How does a small helical protein grip a surface built largely from loops and strands? This site mixed glycines and prolines, which offered little side chain to hold, with polar and charged groups that were costly to take out of water. It belonged to a DUF600 domain-containing protein from Actinomycetes.

The target sequence: MSENVTAELIRALVDHMGGPVVDWDGWESLAMILEFPGGEFNEAHGFLYSPDGTISAVASDSGAVRPAVDAYTDSHYQPGEARPVQVLVQFDRGSGKYTVSIEDADETRWKMTPRNRNEFRDGLRPRFD

The starting minibinder, 63 residues long: SSELRRKNLPEFAWLAKQFRYYRRIIRESPNPTEEDYEEFRAALEELEKLPEFREELEELLRQ

Every structure and every effect on binding here was a computational judgment, and none was measured.

At the start, the binder's first helix reached from the target's Gly18 to Pro20 loop across the strands carrying Glu43, His45 and Ala59. Both the first and second helices met the target's stretch from Thr113 to Arg117.

The first trial made the replacement E11L in the first helix, where the binder's Glu11 had rested on the target's Pro20 and formed a salt bridge with Arg117. The change was predicted to help binding, and it became the running best. The pose shifted, Leu11 lay against the target's Arg117, and the binder's Glu46 lost its salt bridge to that arginine. Perhaps leucine was easier to bury here than a carboxylate.

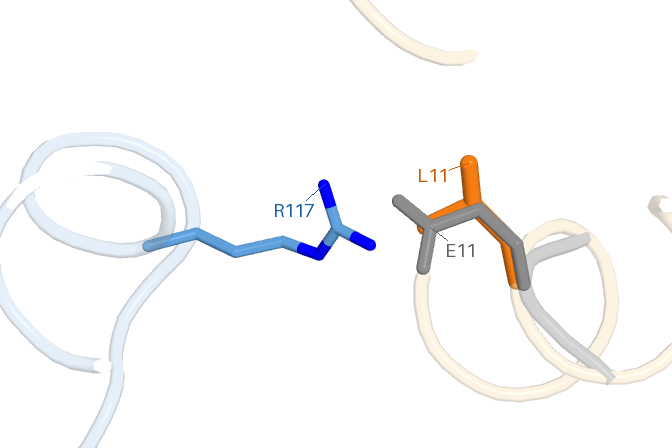
E11L beside the target's Arg117, with the old binder laid onto the new pose, the old side chain gray, the new one orange and the target blue. Each close-up shows one of several predicted models, with close polar atoms joined by dashes; only those that persist from model to model count as bonds in the text.

Trial 2 combined N8S, W14H and A42V. The binder's Asn8 had lacked a steady partner, Trp14 had covered the target's Met112 to Pro114 and Arg117, and Ala42, in the second helix, had touched Pro114 and Arg115. The predicted hold on the target was tighter, and all three were carried forward.

The binder moved again. Its His14 hydrogen-bonded to the target's Glu43 and His45 and touched Ala59, Val42 kept alanine's partners, and Ser8 only grazed the target. The binder's Lys7 also gained a backbone hydrogen bond to the target's Gly19. A compact polar ring plausibly suited the strands, though no replacement could be credited alone.

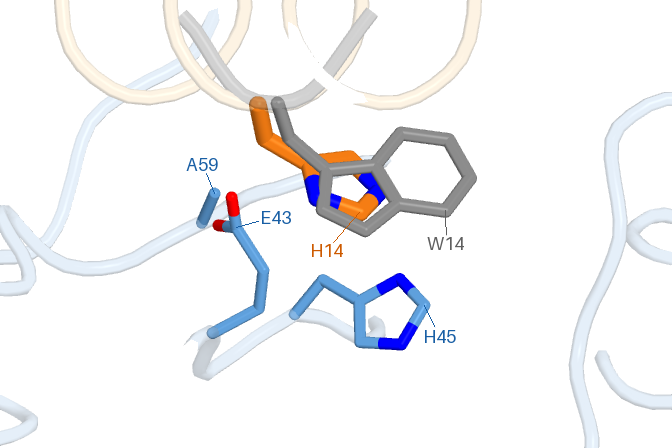
W14H with the target's Glu43, His45 and Ala59, the old binder laid onto the new pose.

Trial 3 tried P10A in the first helix, where proline had lain against the target's Gly18 and Ser60. The variant's modelled engagement with the target likely faded, so proline stayed. Ala10 touched the target's Ala59 and Ser60, while the binder's Leu11, His14 and Val42 all lost some packing. The larger ring may have helped seat its neighbours in this pose.

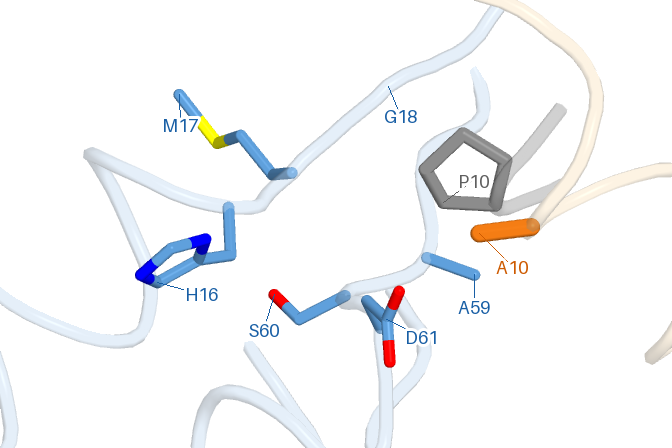
P10A among the target's His16 to Gly18 and Ala59 to Asp61.

Trial 4 paired P10A with L15W. The binder's Pro10 had met the target's Gly18 and Ser60, while Leu15 had scarcely reached Arg117. The change was predicted to hurt binding and was dropped. Trp15 spread over the target's Met112, Pro114 and Arg117, but the binder's His14 lost its hydrogen bond to His45. The added aromatic surface apparently failed to make up for the missing proline.

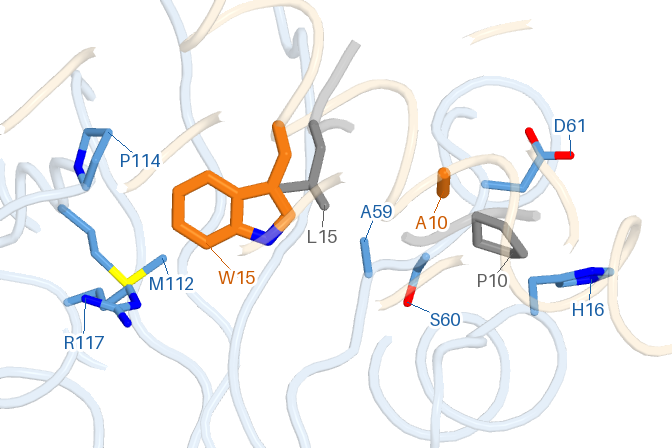
P10A and L15W with target residues including Ala59, Ser60, Met112, Pro114 and Arg117.

Trial 5 brought P10N, L11M and V42L. The binder's Pro10 had touched the target's Gly18 and Ser60; Leu11 had spanned Gly19, Pro20, Ala57 and Val58; and Val42 had met Pro114 and Arg115. The computed hold was neither tighter nor looser, and the running best stood. Asn10 hydrogen-bonded to the target's backbone at His16 and Ala59, while Met11 and Leu42 kept most of the old packing. The new bonds may have offset losses that included the bond from the binder's His14 to the target's His45.

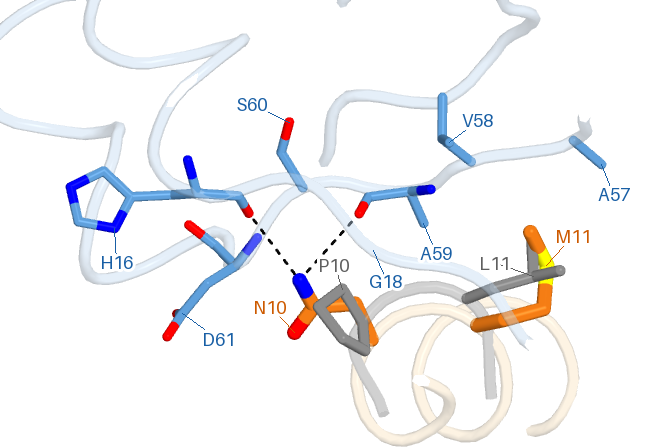
L11M and P10N with the target's His16, Gly18 and Ala57 to Asp61.

Trial 6 made A13E, at a first-helix position with no lasting target contact. The variant's predicted engagement likely remained steady, and it was not kept. Glu13 found no partner either, so its charge presumably stayed in water.

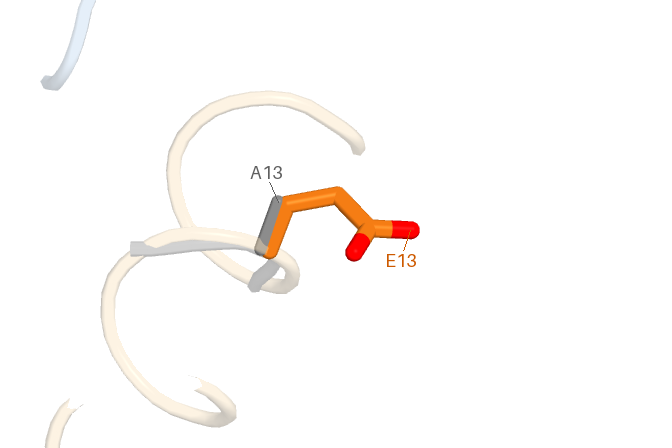
A13E, with no target residue near enough to be drawn.

Trial 7 tested E39N in the second helix. The glutamate had lain along the target's Thr113 and Arg115, hydrogen-bonding to the threonine and to the arginine's backbone. The change was computed to be neutral for binding, and Glu39 stayed. Asn39 made the same hydrogen bonds, suggesting that they needed no negative charge. Elsewhere, the binder's Glu35 gained a salt bridge to the target's Arg115, while Glu46 lost its bridge to Arg117.

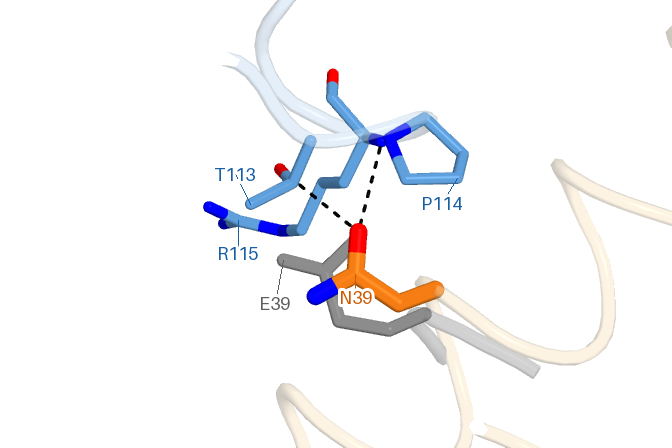
E39N beside the target's Thr113, Pro114 and Arg115.

Trial 8 joined L11Y with E46D. The binder's Leu11 had sat among the target's Gly19, Pro20, Ala57 and Val58, and Glu46, in the second helix, had paired with Arg117. The predicted hold was tighter, making this the running best. Both new residues kept the same partners, and the binder's His14 lost some packing against the target's Glu43, so the contacts alone did not explain the gain. Tyrosine may have filled the space better, or the shorter acid may have contributed.

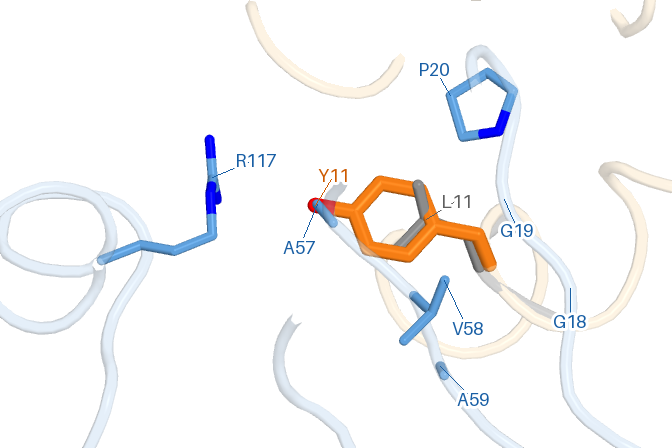
L11Y amid the target's Gly18 to Pro20, Ala57 to Ala59 and Arg117.

Trial 9 introduced Y11N and E39F. The binder's Tyr11 had covered the target's patch around Pro20 and Val58, and Glu39 had bonded to Thr113 and Arg115. The variant's modelled engagement likely faded sharply, and it was discarded. The binder could not be placed reliably, leaving no new contacts to read. Giving up nonpolar bulk on one helix and hydrogen bonding on the other may have loosened both, but the effects could not be separated.

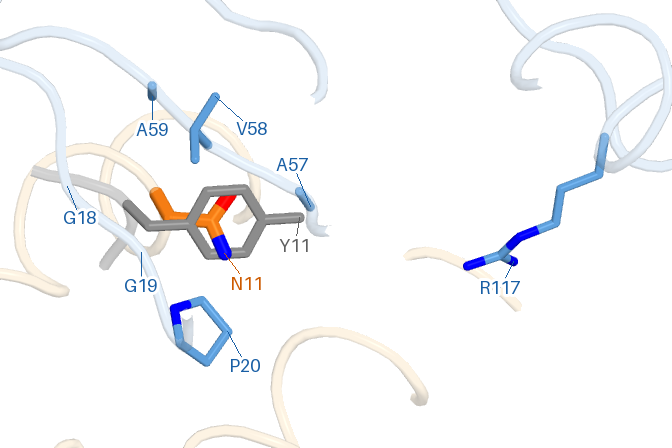
Y11N with the target's Gly18 to Pro20, Ala57 to Ala59 and Arg117.

Trial 10 combined E38D, A43K and L50F. On the binder's second helix, Glu38 had leaned on the target's Arg115 and Ala43 on Pro114, while Leu50, in a binder loop, had touched Pro20. The change was predicted to hurt binding badly and was dropped. Asp38 only brushed the target's Pro114, Phe50 stayed on Pro20, and Lys43 brought a positive charge near Arg117. The binder's His14 and Gln18 also lost hydrogen bonds. Repulsion was a plausible cause, although the lysine was never tested alone.

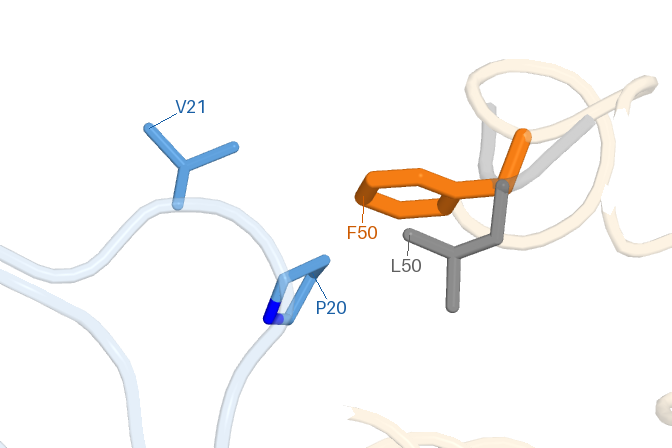
L50F beside the target's Pro20 and Val21.

Trial 11 made L4F and E39Q. The binder's Leu4, early in the first helix, had just reached the target's Pro20, and Glu39 had bonded to Thr113 and Arg115. The expected hold was neither tighter nor looser, so neither replacement was kept. Phe4 settled against the target's Pro20 and Gln39 preserved the hydrogen bonds, again suggesting that an amide could stand in for the acid.

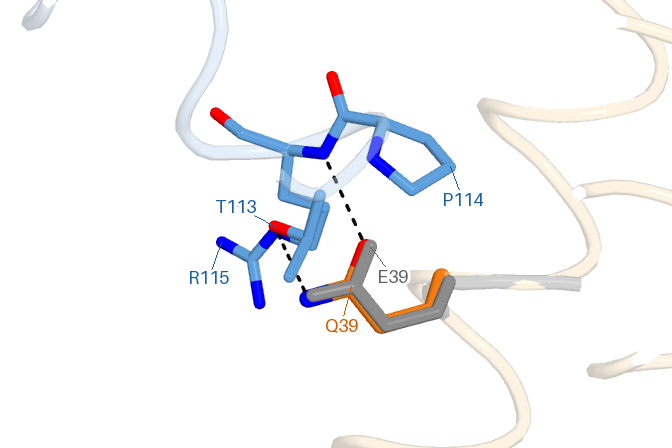
E39Q with the target's Thr113, Pro114 and Arg115.

Trial 12 repeated E39N on the newer running best, where the glutamate had still held the target's Thr113 and Arg115. The variant's computed engagement likely remained steady, and Glu39 was retained. Asn39 kept the hydrogen bonds while its packing moved to the target's Pro114, so side-chain length seemed to matter little.

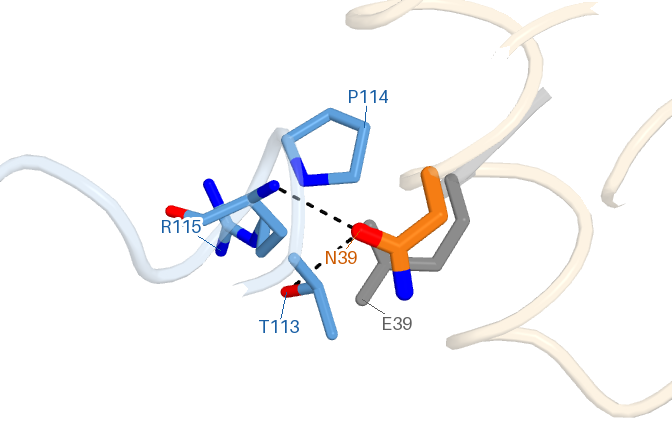
E39N next to the target's Thr113 to Arg115.

Trial 13 paired K7Q with Y11M. The binder's Lys7 had rested on the target's Trp24 and bonded backbone to backbone with Gly19, while Tyr11 had covered Gly19, Pro20, Ala57 and Val58. The change was predicted to be neutral for binding and was not adopted. Gln7 did what lysine had done, and Met11 traded the target's Gly19 for Ala59. A flexible nonpolar chain apparently served about as well as the ring in this combination.

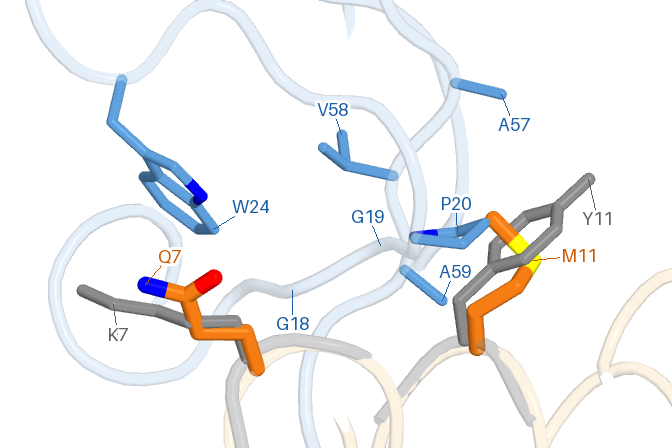
Y11M and K7Q with the target's Gly18 to Pro20, Trp24 and Ala57 to Ala59.

Trial 14 tried K7A, S8Y and Y11E. The binder's Lys7 had engaged the target's Gly19 and Trp24, Ser8 had touched Pro20, and Tyr11 had bridged Gly19 and Pro20 to Ala57 and Val58. The modelled hold was looser, leaving the running best unchanged. Ala7 kept the backbone bond but lost the target's Trp24, and Tyr8 lay over Gly19 and Pro20. Glu11 left the target's Val58 and paired with Arg117, which lost its bridge to the binder's Asp46. The design may simply have swapped salt bridges while surrendering useful packing.

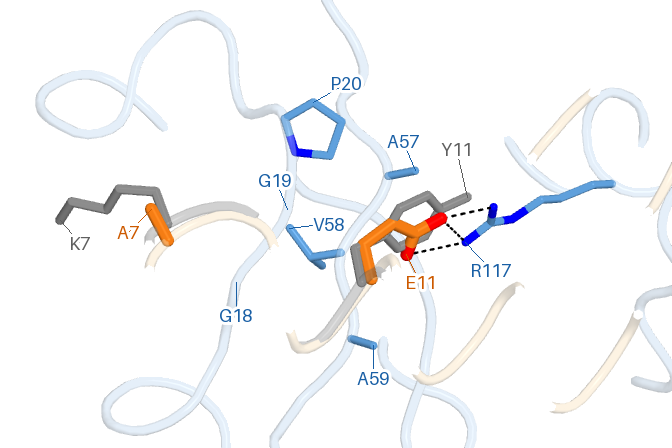
Y11E and K7A with the target's Gly18 to Pro20, Ala57 to Ala59 and Arg117.

Trial 15 made Q18F in the first helix, where glutamine had hydrogen-bonded to the backbone of the target's Met112 and touched Pro114. The variant's predicted engagement likely faded a great deal, and Gln18 stayed. Phe18 lay along the target's Met112 to Pro114 but could not supply that bond, and the binder's Lys7 and Glu39 lost packing. The ring probably covered a polar backbone group without satisfying it.

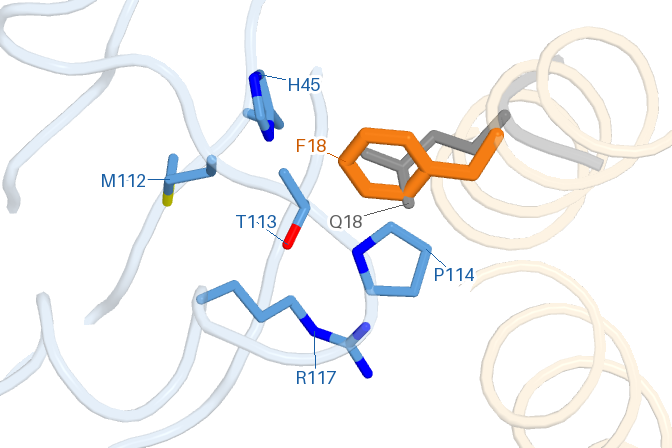
Q18F with the target's His45, Met112 to Pro114 and Arg117.

Trial 16 combined P10A, Y11E and H14W. The binder's Pro10 had met the target's Gly18 and Ser60, Tyr11 had covered the patch around Pro20, and His14 had bonded to Glu43 and His45. The change was computed to be neutral for binding and was not carried forward.

The pose shifted, placing Ala10 on the target's Ala57 and Val58, Glu11 in salt bridges with Arg117 and Arg121, and Trp14 over Met112 to Pro114 and Arg117. The binder's Lys7, Lys17 and Gln18 lost their bonds to the target's backbone, though Lys17 paired with Glu43. A different seating apparently accommodated residues that had appeared in poorer variants.

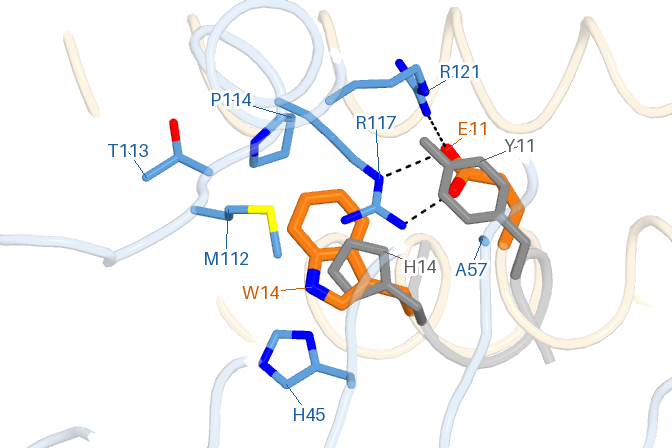
Y11E and H14W with target residues including Ala57, Pro114, Arg117 and Arg121, the old binder laid onto the new pose.

Trial 17 tested H14R, where histidine had bonded to the target's Glu43 and His45 and rested on Ala59. The predicted hold was looser, so His14 stayed. Arg14 formed a salt bridge with the target's Glu43 and kept His45 and Ala59, so the contacts did not explain the decline. Confining a long, charged side chain may have cost more than the bridge returned.

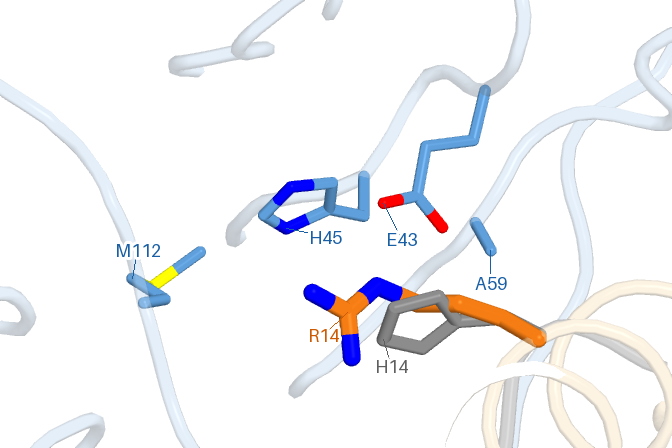
H14R with the target's Glu43, His45, Ala59 and Met112.

The overall best was the design from trial 8, predicted to bind far better than the start and modelled with a confident interface. It differed from the start by N8S, E11Y, W14H, A42V and E46D.

Its sequence: SSELRRKSLPYFAHLAKQFRYYRRIIRESPNPTEEDYEEFRVALEDLEKLPEFREELEELLRQ

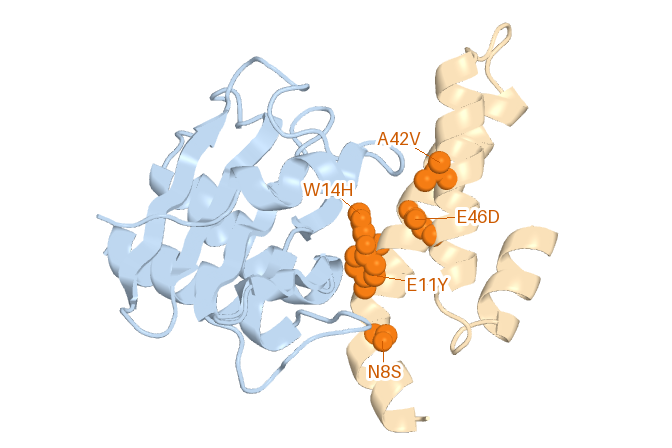
The whole final complex, with the target pale blue, the binder pale orange and the side chains that differ from the start as orange spheres.

So what did this target want? On the binder's first helix, the predictions favored a sizeable, largely nonpolar residue at position 11, such as tyrosine or methionine, over the target's Pro20, Ala57 and Val58. They favored proline at 10, histidine at 14 facing the target's Glu43 and His45, and glutamine at 18 reaching the backbone of Met112. Position 7 bonded through its backbone, with lysine or glutamine long enough to reach the target's Trp24.

On the second helix, the favored design had an acid at 39 for the target's Thr113 and Arg115, though an amide served about as well. It placed small nonpolar residues at 42 and 43 against the target's Pro114, and an acid at 46 beside Arg117.

In this pose, the predictions argued against alanine at binder position 10, arginine at 14 and especially phenylalanine at 18. Less certainly, because they came in combinations, they argued against asparagine or glutamate at 11, phenylalanine at 39 and a positive charge at 43. Overall, they favored covering the target's small nonpolar patches while leaving its polar groups with hydrogen-bonding partners.